The target is a PAS domain-containing protein from Alcaligenaceae, with the sequence: MHSTIDTRMLNIAQEAALHGIGPMSLGEALTAALILNRCDWLRERGYSIAEALDRIGPEWTARLREVERQFYDDVTQARLRFTFEILPHPADSGCFTLRLLEGGQEVGGGQFSTHGKVTRFTDEQSAYDEALATGRSWLVAKQAAVFPELSQ

The starting binder is an antibody Fv, with the VH and VL sequences: VH: EVQLVQSGAEVKKPGESLKISCKGSGYTFTKFAIGWVRQMPGKGLEWMGYIAPNHATARYSEKFKVQVTISADKSISTAYLQWSSLKASDTAMYYCARHMEVTPYGVDKEVWGQGTLVTVSS VL: DIVMTQTPLSLSVTPGQPASISCRSSQSLLSFDGENLLHWYLQKPGQSPQLLIYEASNRISGVPDRFSGSGSGTDFTLKISRVEAEDVGVYYCMQKLEFPWTFGQGTKVEIK

Folding the sequences together gives this model.
């Protein structure tokens, strides 16, 4: 159970992570900037870190660390929905299947092979490396899209 | 001078698509959110939603969430409001507005576009 | 959604006389940092809205000092000490505490 302050601060952080701080009140914008570690947002509003802490007051300042920890735990859980796996093809040692997963359900992928018409790799390592790079690139993109205003 | 200039008035039929624009000038476009406001004939003002142009993400009032799309193209400093299928009840004046920002050293004023009248009739 | 209620909805004023517009919110607009997130707008005939007063009492640069805002929590007032012909139009209060931000119904001010 979160305090009323913690609940308001978490909502502010979530809204800023989705939509930015532009329409927020000054107090909310400074709170979001402090939780999300966005010093550029502090500079845009003309505030130093110390001035921002002073403006939001001691009650909200005292909650910053715990709210930050809880917000990023929530981000981590939301991002864990996205995974990928690379499976060797049972009948073809030069072929790998990339499976892209969302909540455990396959949503995409492909075959990476040394002799296929779709992909033509010179050896097994090249095929595997491209499958891996493809999976990693997809994962980074999906995780970043959960909260577009967060830095990776 | 900070300005928001909206596209011209539109006369449309029900079921047609429409995209109206709001071009910002005289400031750093990506620094400020742009909101959209509806004013139905003879009625007051309603916020529809807003967009943060740096990431082109939009937030909608629940009333408007499925009715319109808010977007932006930061390369030309322009925000958009778009319907895929207009209804007669969409007849209204539509304003864009750049949100105010308060700093220790002053206020970056809220600025409104001139409005775009959209008339939808069969 | 926060409901904003303005009174009166229409006001006819002799030039040079004062005018007062009330705005009441369905919940307190006082933010945690002590600011009332209530704003006042004027929409002159045929024009887009313009912000007059932000955070209950702060005049925007260029707004005449005959305009003043006051109030806190749920009850707010806009006063015009001496109404002039250029002050005609519809006045709106608006809360920016919670999205969706909501306007009052408007108060039409006209010269008699």
């Amino acid at each position: 159970m979160h305090s009323t302050i913690d609940t308001r601060m978490l909502n502010i952080a979530q809204e800023a992570a989705l939509h930015g701080i532009g329409p927020m009140s000054l107090g909310e914008a400074l709170t979001a900037a402090l939780i999300l570690n966005r010093c550029d947002w502090l500079r845009e509003r003309g505030y130093s870190i110390a001035e921002a802490l002073d403006r939001i007051g001691p009650e909200w300042t005292a909650r910053l660390r715990e709210v930050e920890r809880q917000f990023y735990d929530d981000v981590t859980q939301a991002r864990l929905r996205f995974t990928f796996e690379i499976l060797p093809h049972p009948a073809d040692s030069g072929c790998f299947t990339l499976r892209l997963l969302e909540g455990g359900q396959e949503v995409g992928g492909g075959q990476f092979s040394t002799h296929g018409k779709v992909t033509r790799f010179t050896d097994e390592q090249s095929a595997y490396d491209e499958a891996l790079a493809t999976g990693r690139s997809w994962l980074v993109a999906k995780q970043a899209a959960v909260f577009p205003e967060l830095s990776q | 001078e900070v300005q928001l200039v909206q596209s011209g008035a539109e006369v449309k039929k029900p079921g047609e698509s429409l995209k109206i624009s709001c071009k910002g000038s005289g400031y750093t476009f990506t620094k400020f959110a742009i909101g959209w406001v509806r004013q139905m004939p003879g009625k007051g003002l309603e916020w529809m939603g807003y967009i943060a142009p740096n990431h082109a993400t939009a937030r909608y009032s629940e009333k408007f969430k499925v009715q319109v799309t808010i977007s932006a193209d930061k390369s030309i400093s322009t925000a958009y409001l778009q319907w895929s299928s207009l209804k007669a009840s969409d007849t209204a004046m539509y304003y864009c507005a750049r949100h105010m920002e308060v700093t220790p050293y002053g206020v970056d004023k809220e600025v409104w576009g001139q409005g775009t009248l959209v008339t939808v009739s069969s | 959604d926060i409901v904003m209620t303005q009174t009166p909805l229409s006001l006819s004023v002799t030039p040079g006389q004062p005018a007062s517009i009330s705005c009441r919110s369905s919940q307190s607009l006082l933010s945690f940092d002590g600011e009332n997130l209530l704003h006042w707008y004027l929409q002159k005939p045929g024009q887009s809205p313009q912000l007059l007063i932000y955070e209950a009492s702060n005049r925007i640069s260029g707004v005449p000092d005959r305009f003043s805002g006051s109030g806190s929590g749920t009850d707010f007032t806009l006063k015009i000490s001496r109404v002039e012909a250029e002050d005609v139009g519809v006045y709106y209060c608006m809360q920016k505490l919670e999205f969706p931000w909501t306007f009052g119904q408007g108060t039409k001010v006209e010269i008699k």

Numbering runs sequentially along each chain; binder residues are prefixed VH or VL, and unprefixed residues belong to the target. Every structure and binding outcome here is computed, and none is measured.

The site combines helices with short loops. In the starting complex, CDR-H2 meets E15, L18, H19, P148 and E149, while CDR-H3 lies along R45, G46 and Y47. CDR-L1 covers S25, G27, R55, I56 and W60, and both chains converge on P23. Each candidate is built on and compared with the reference, the best design so far, which is initially the starting Fv.

The first candidate carries VH T57→S in CDR-H2, where threonine hydrogen-bonds to the L18 backbone and rests against P148. Predicted affinity is essentially unchanged, and the reference stays. Serine keeps the L18 bond and adds one to H19, but the P148 contact goes, as does a bond from VH H55 to the P148 backbone. These changes plausibly cancel.

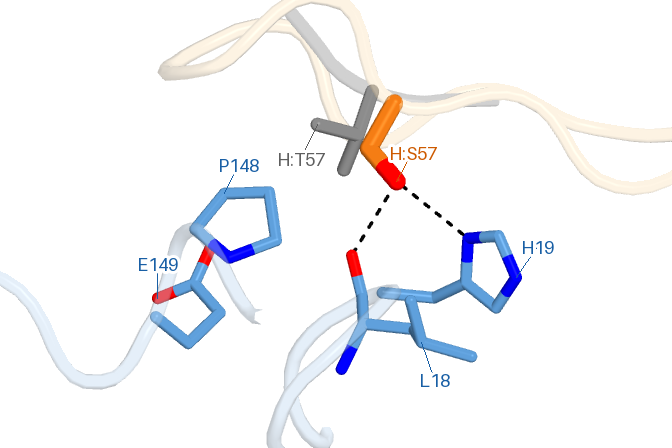
VH T57→S beside L18, H19, P148 and E149, with the old side chain gray, the new one orange and target residues blue. Throughout, dashed lines are the polar contacts of just the one model drawn; some don't hold up in repeat predictions, and the text doesn't count them.

VH R59→D / VL F32→I / VL D33→M replaces an arginine paired with E15, a ring lying against G27, I56 and W60, and an aspartate bonded to R55 and the G27 backbone. Predicted affinity falls. The complex cannot be modelled reliably, though removing salt bridges and placing an acid near E15 are both plausible costs.

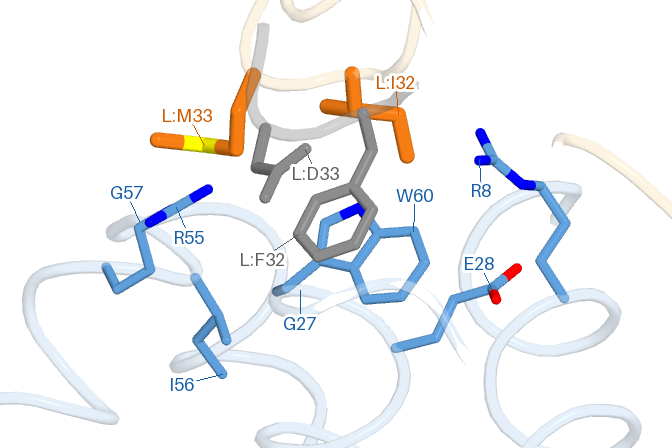
VL F32→I / VL D33→M laid onto the reference pose, near G27, R55, I56 and W60.

VH T57→K puts a long, charged side chain in place of the threonine between L18 and P148. The result is a fall in predicted affinity, with no dependable structure to inspect. Since serine is tolerated, the position probably prefers a small residue bearing a hydroxyl.

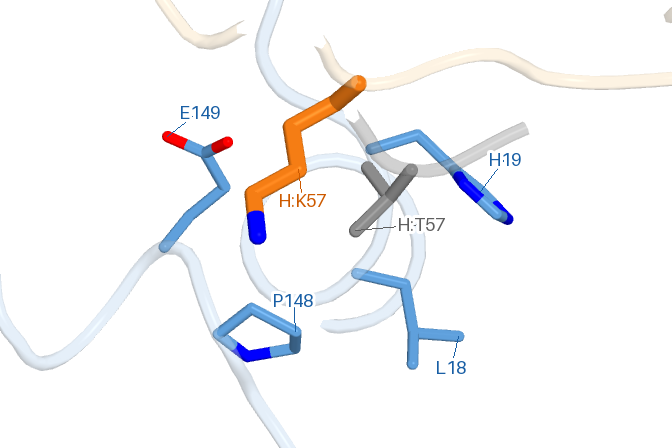
VH T57→K with L18, H19, P148 and E149.

In CDR-L1, VL E35→P replaces a glutamate that forms a salt bridge with R55. Predicted affinity rises, and this candidate becomes the reference. Proline only grazes R55, while VL D33 keeps its own bridge to that arginine and settles against G27. The contacts hardly explain the gain; proline may restrict the loop to a suitable shape.

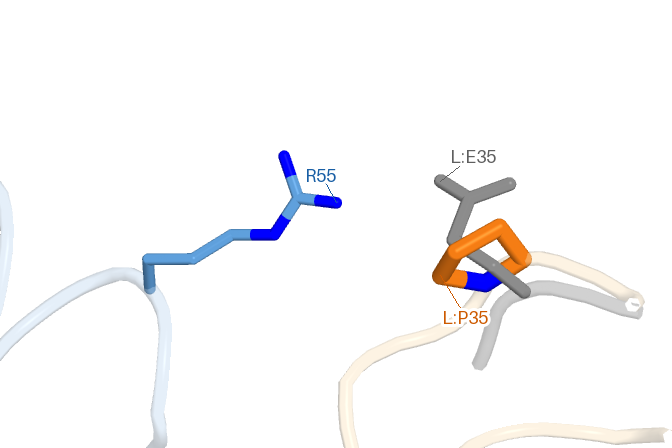
VL E35→P next to R55.

VH H99→Q / VH Y105→H / VL F32→L alters a histidine against P23, a tyrosine at the fringe of G46, and the phenylalanine over G27, I56 and W60. Here predicted affinity falls sharply, and the binder's placement becomes uncertain. Loss of aromatic packing may contribute, but the three effects cannot be separated.

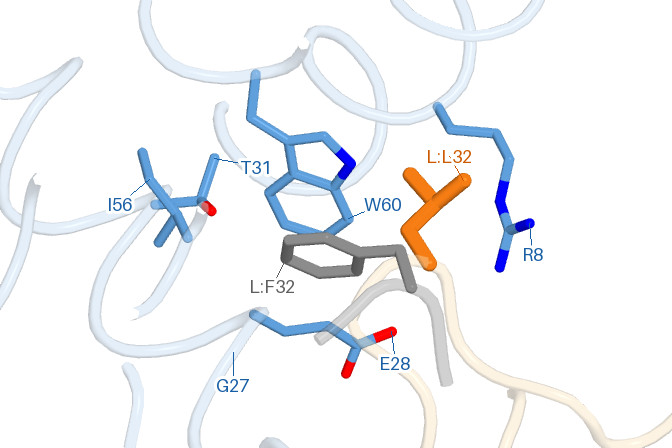
VL F32→L among G27, T31, I56 and W60.

VH P104→K changes a CDR-H3 proline that sits against G46 and Y47. A large rise in predicted affinity makes this the new reference. Lysine retains those contacts, reaches E51 to form a salt bridge, and makes a backbone-to-backbone hydrogen bond with R45; nearby, VH V102 now meets L26. The benefit probably has two sources, since lysine supplies both a complementary charge and the backbone NH that proline lacks.

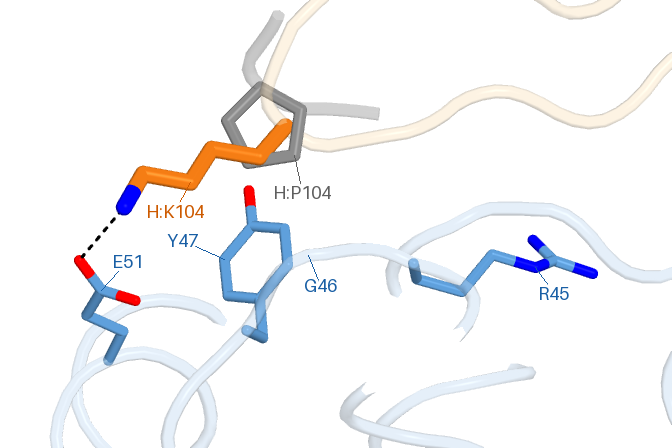
VH P104→K with R45, G46, Y47 and E51.

VH A58→V / VH V102→L / VH K104→R enlarges an alanine at the edge of H19, the valine touching L26, and the lysine paired with E51. Predicted affinity holds level, and the mutations are not kept. Arginine reproduces the lysine's interactions, suggesting that either base can serve. Leucine keeps a backbone bond to R45 but loses L26, and the new valine remains peripheral.

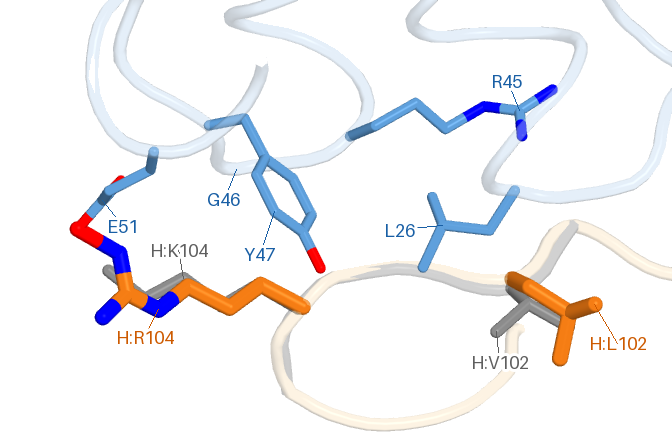
VH V102→L / VH K104→R near L26, R45, Y47 and E51.

VH E101→F removes a CDR-H3 glutamate that contacts G22 and forms a salt bridge with R45. There is no clear change in predicted affinity, so the reference stands. The ring lies against E44 and R45, and VH K104 gains a hydrogen bond to the G46 backbone. Either these contacts compensate for the bridge, or it contributes little.

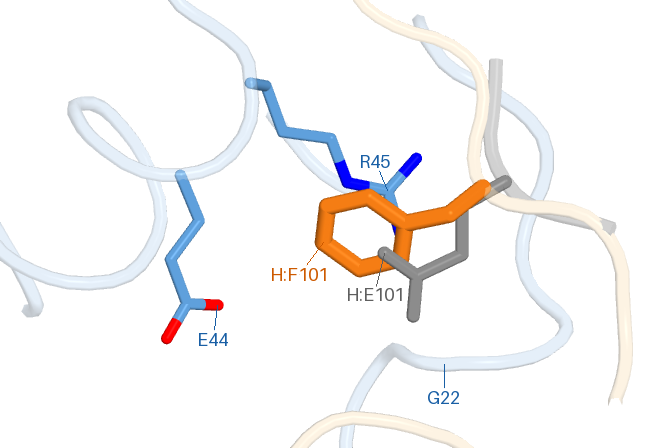
VH E101→F beside G22, E44 and R45.

Further along the loop, VH T103→W replaces a threonine resting on R45. Predicted affinity again stays level, and threonine is retained. Tryptophan touches the same arginine, while VH K104 loses some packing against E51. The added bulk apparently finds nothing more to grip.

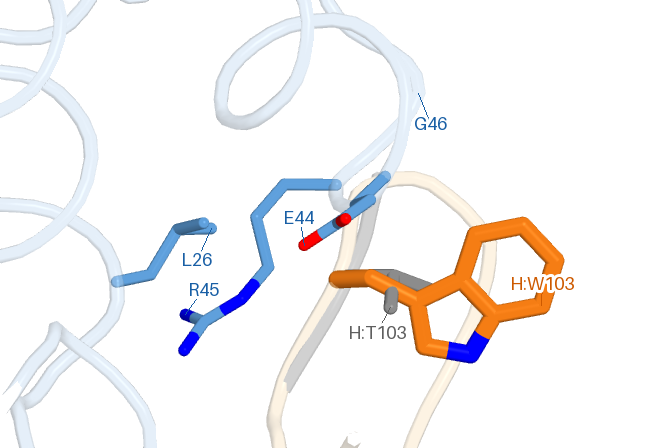
VH T103→W with L26, E44, R45 and G46.

VL F32→R changes only the phenylalanine that covers G27, I56 and W60. Predicted affinity falls. Arginine keeps contact with W60 alone, which suggests that this largely nonpolar patch is better matched by a hydrophobic ring than by a flexible, charged chain.

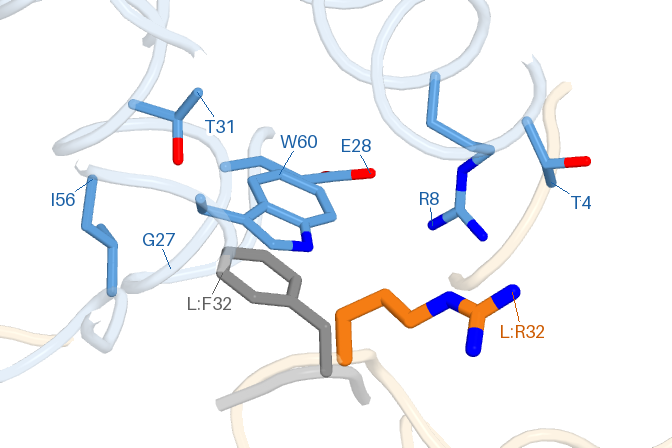
VL F32→R near R8, G27, I56 and W60.

VH Y50→M / VH A52→Q / VL W101→V replaces a tyrosine spanning H19 and P23, an alanine just reaching H19, and a CDR-L3 tryptophan against P23. With these mutations, predicted affinity falls. Methionine retains only P23 and valine makes no lasting contact, although the glutamine and VH H55 now meet H19. VH H99 also loses P23, and VH R59 its packing against E15. Thinning the aromatic cluster around P23 is a likely cause.

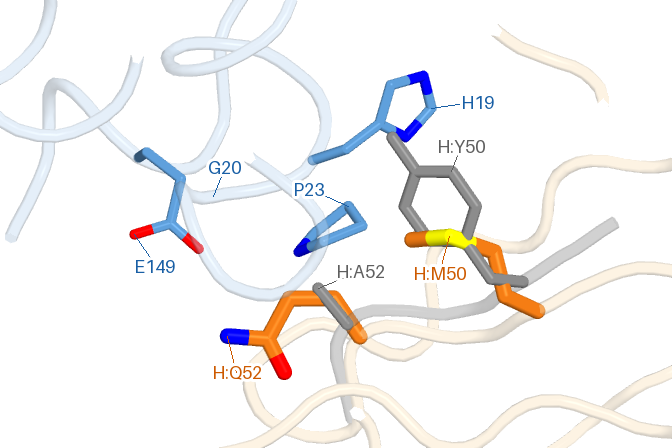
VH Y50→M / VH A52→Q with H19, G20, P23 and E149.

VH A52→G / VH T103→D / VL W101→Y changes the same alanine near H19 and tryptophan on P23, together with the threonine on R45. Predicted affinity scarcely moves, leaving the reference in place. Each new residue keeps its predecessor's contact, while VH A33 gains G22 and the VH T57 backbone bonds to H19. Tyrosine seems an adequate aromatic partner for P23.

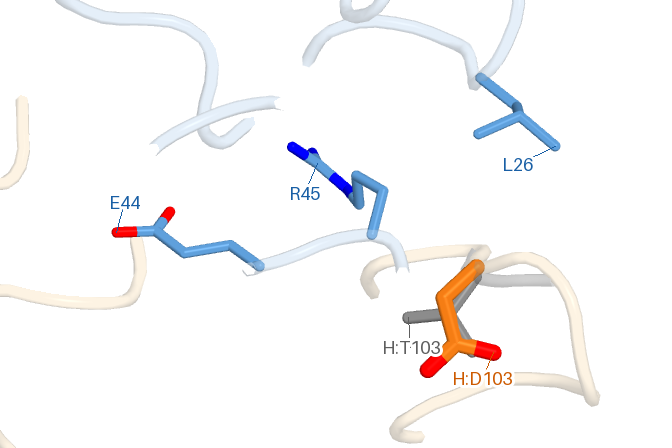
VH T103→D beside L26, E44 and R45.

VH R59→Y / VH K104→I / VL D33→L substitutes uncharged residues for the partners of E15, E51 and R55, respectively. The fall in predicted affinity is steep, and no trustworthy arrangement of the complex emerges. These salt bridges probably matter collectively, although their individual shares are unknown.

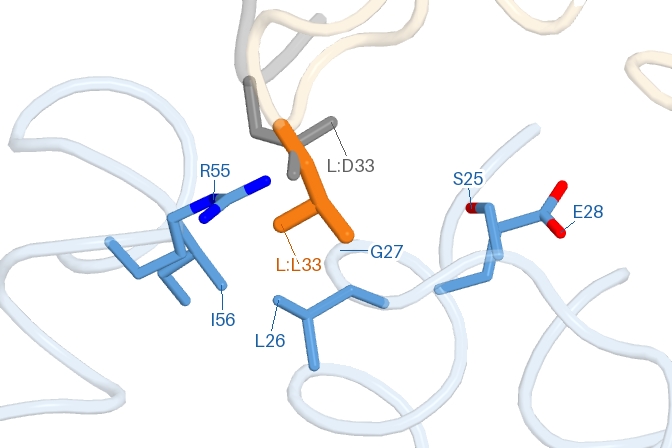
VL D33→L laid onto the reference pose, near G27, E28, R55 and I56.

VH T103→R brings a positive charge to the position where threonine touches R45. Predicted affinity is about the same, and the mutation is not carried forward. Arginine still lies against R45, and VH K104 adds a bond to the G46 backbone. With aromatic, acidic and basic residues all tolerated, this contact appears largely indifferent to side-chain chemistry.

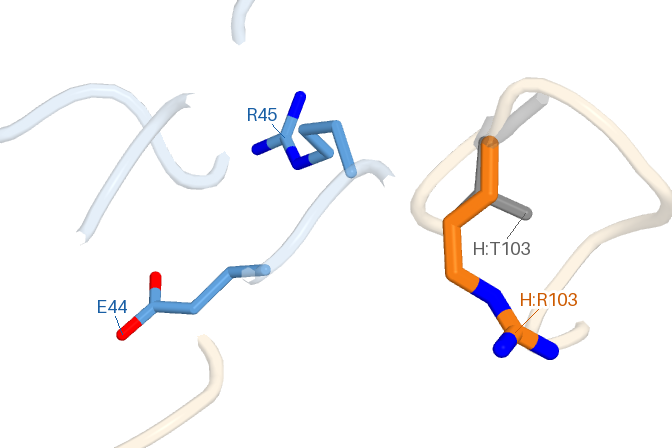
VH T103→R with E44 and R45.

VH Y50→V / VH R59→Y / VH K104→Y replaces the ring over H19 and P23 and the bases paired with E15 and E51. Predicted affinity falls. Valine reaches only P23, VH Y59 touches H19 but not E15, and VL L37 loses S25. VH Y104 keeps the backbone bond and packing, but offers E51 a hydrogen bond in place of a salt bridge. Weaker charge pairing and reduced packing may both contribute.

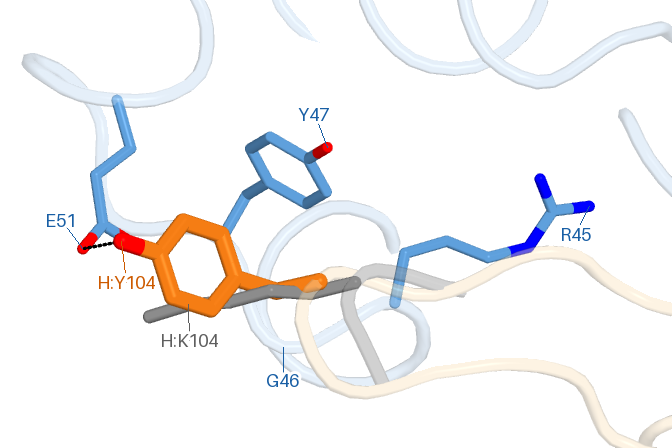
VH K104→Y near R45, G46, Y47 and E51.

VH N54→K / VH H99→I / VH E101→Q changes an asparagine with no stable target contact, the histidine on P23, and the glutamate that touches G22 and pairs with R45. Predicted affinity rises, and all three mutations enter the reference. Lysine forms a salt bridge with E149 despite lying near the like-charged R38. Isoleucine only brushes G22 and P23, and glutamine keeps the glutamate's packing without its bridge. VH T57 gains hydrogen bonds to H19, while VH R59 loses contact with that histidine. The E149 bridge is a plausible explanation, but no candidate isolates it.

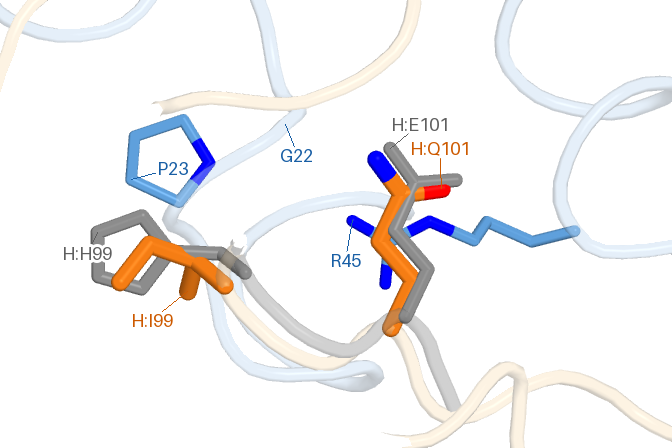
VH H99→I / VH E101→Q with G22, P23 and R45.

VH H55→D replaces a CDR-H2 histidine lying against P148 and E149. Predicted affinity falls, so histidine stays. Aspartate makes only glancing contact with P148, E149 and Q152. The VH K54 bridge to E149, the VH T57 bond to L18 and the VH A52 contact with H19 disappear, though other residues gain packing against H19 and P23. Repulsion from E149 may displace the loop.

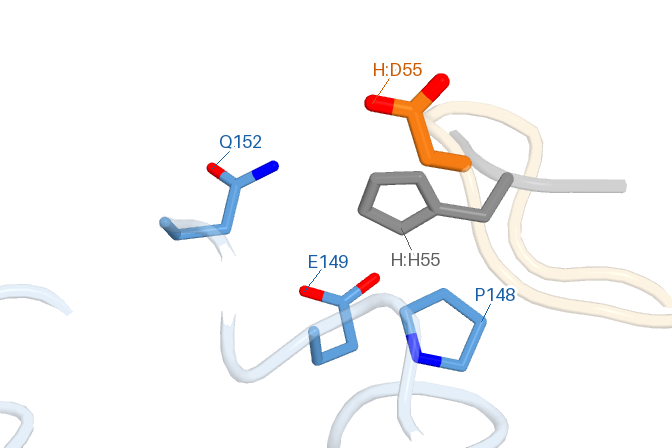
VH H55→D beside P148, E149 and Q152.

The best design overall carries VH N54→K / VH H99→I / VH E101→Q / VH P104→K / VL E35→P. Its predicted affinity is far above that of the starting Fv, and its interface is modelled with confidence.

Its sequences are: VH: EVQLVQSGAEVKKPGESLKISCKGSGYTFTKFAIGWVRQMPGKGLEWMGYIAPKHATARYSEKFKVQVTISADKSISTAYLQWSSLKASDTAMYYCARIMQVTKYGVDKEVWGQGTLVTVSS VL: DIVMTQTPLSLSVTPGQPASISCRSSQSLLSFDGPNLLHWYLQKPGQSPQLLIYEASNRISGVPDRFSGSGSGTDFTLKISRVEAEDVGVYYCMQKLEFPWTFGQGTKVEIK

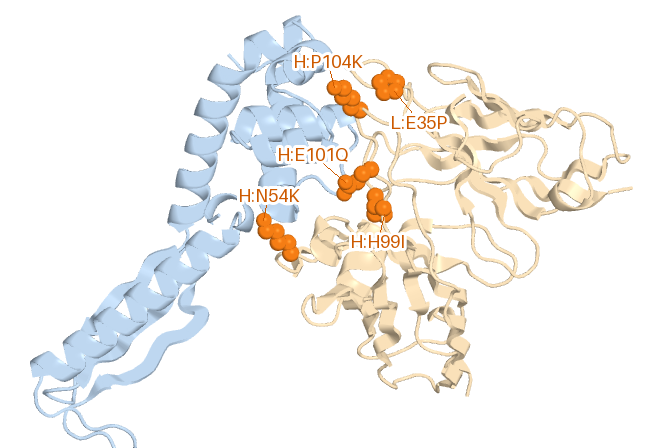
The whole final complex, with the target pale blue, the binder pale orange and side chains that differ from the start as orange spheres.

The predictions favor a binder that combines charge pairing with aromatic packing. The strongest single case is VH position 104, where lysine, or apparently arginine, pairs with E51 while its backbone bonds to R45. VH R59 opposite E15, VL D33 opposite R55 and VH K54 opposite E149 extend this pattern, though their support comes from combined mutations. Phenylalanine is favored at VL position 32 against I56 and W60, and, less certainly, aromatic rings at VH position 50 and VL position 101 around P23. CDR-H2 does best with histidine at VH position 55 and a small hydroxyl residue at VH position 57.

Not every salt bridge is needed: proline is preferred to glutamate at VL position 35, and VH position 101 accepts uncharged residues. VH position 103 tolerates widely different side chains. The predictions argue against an acid at VH position 55, lysine at VH position 57, arginine at VL position 32, and removing several of the favored rings or charge pairs at once.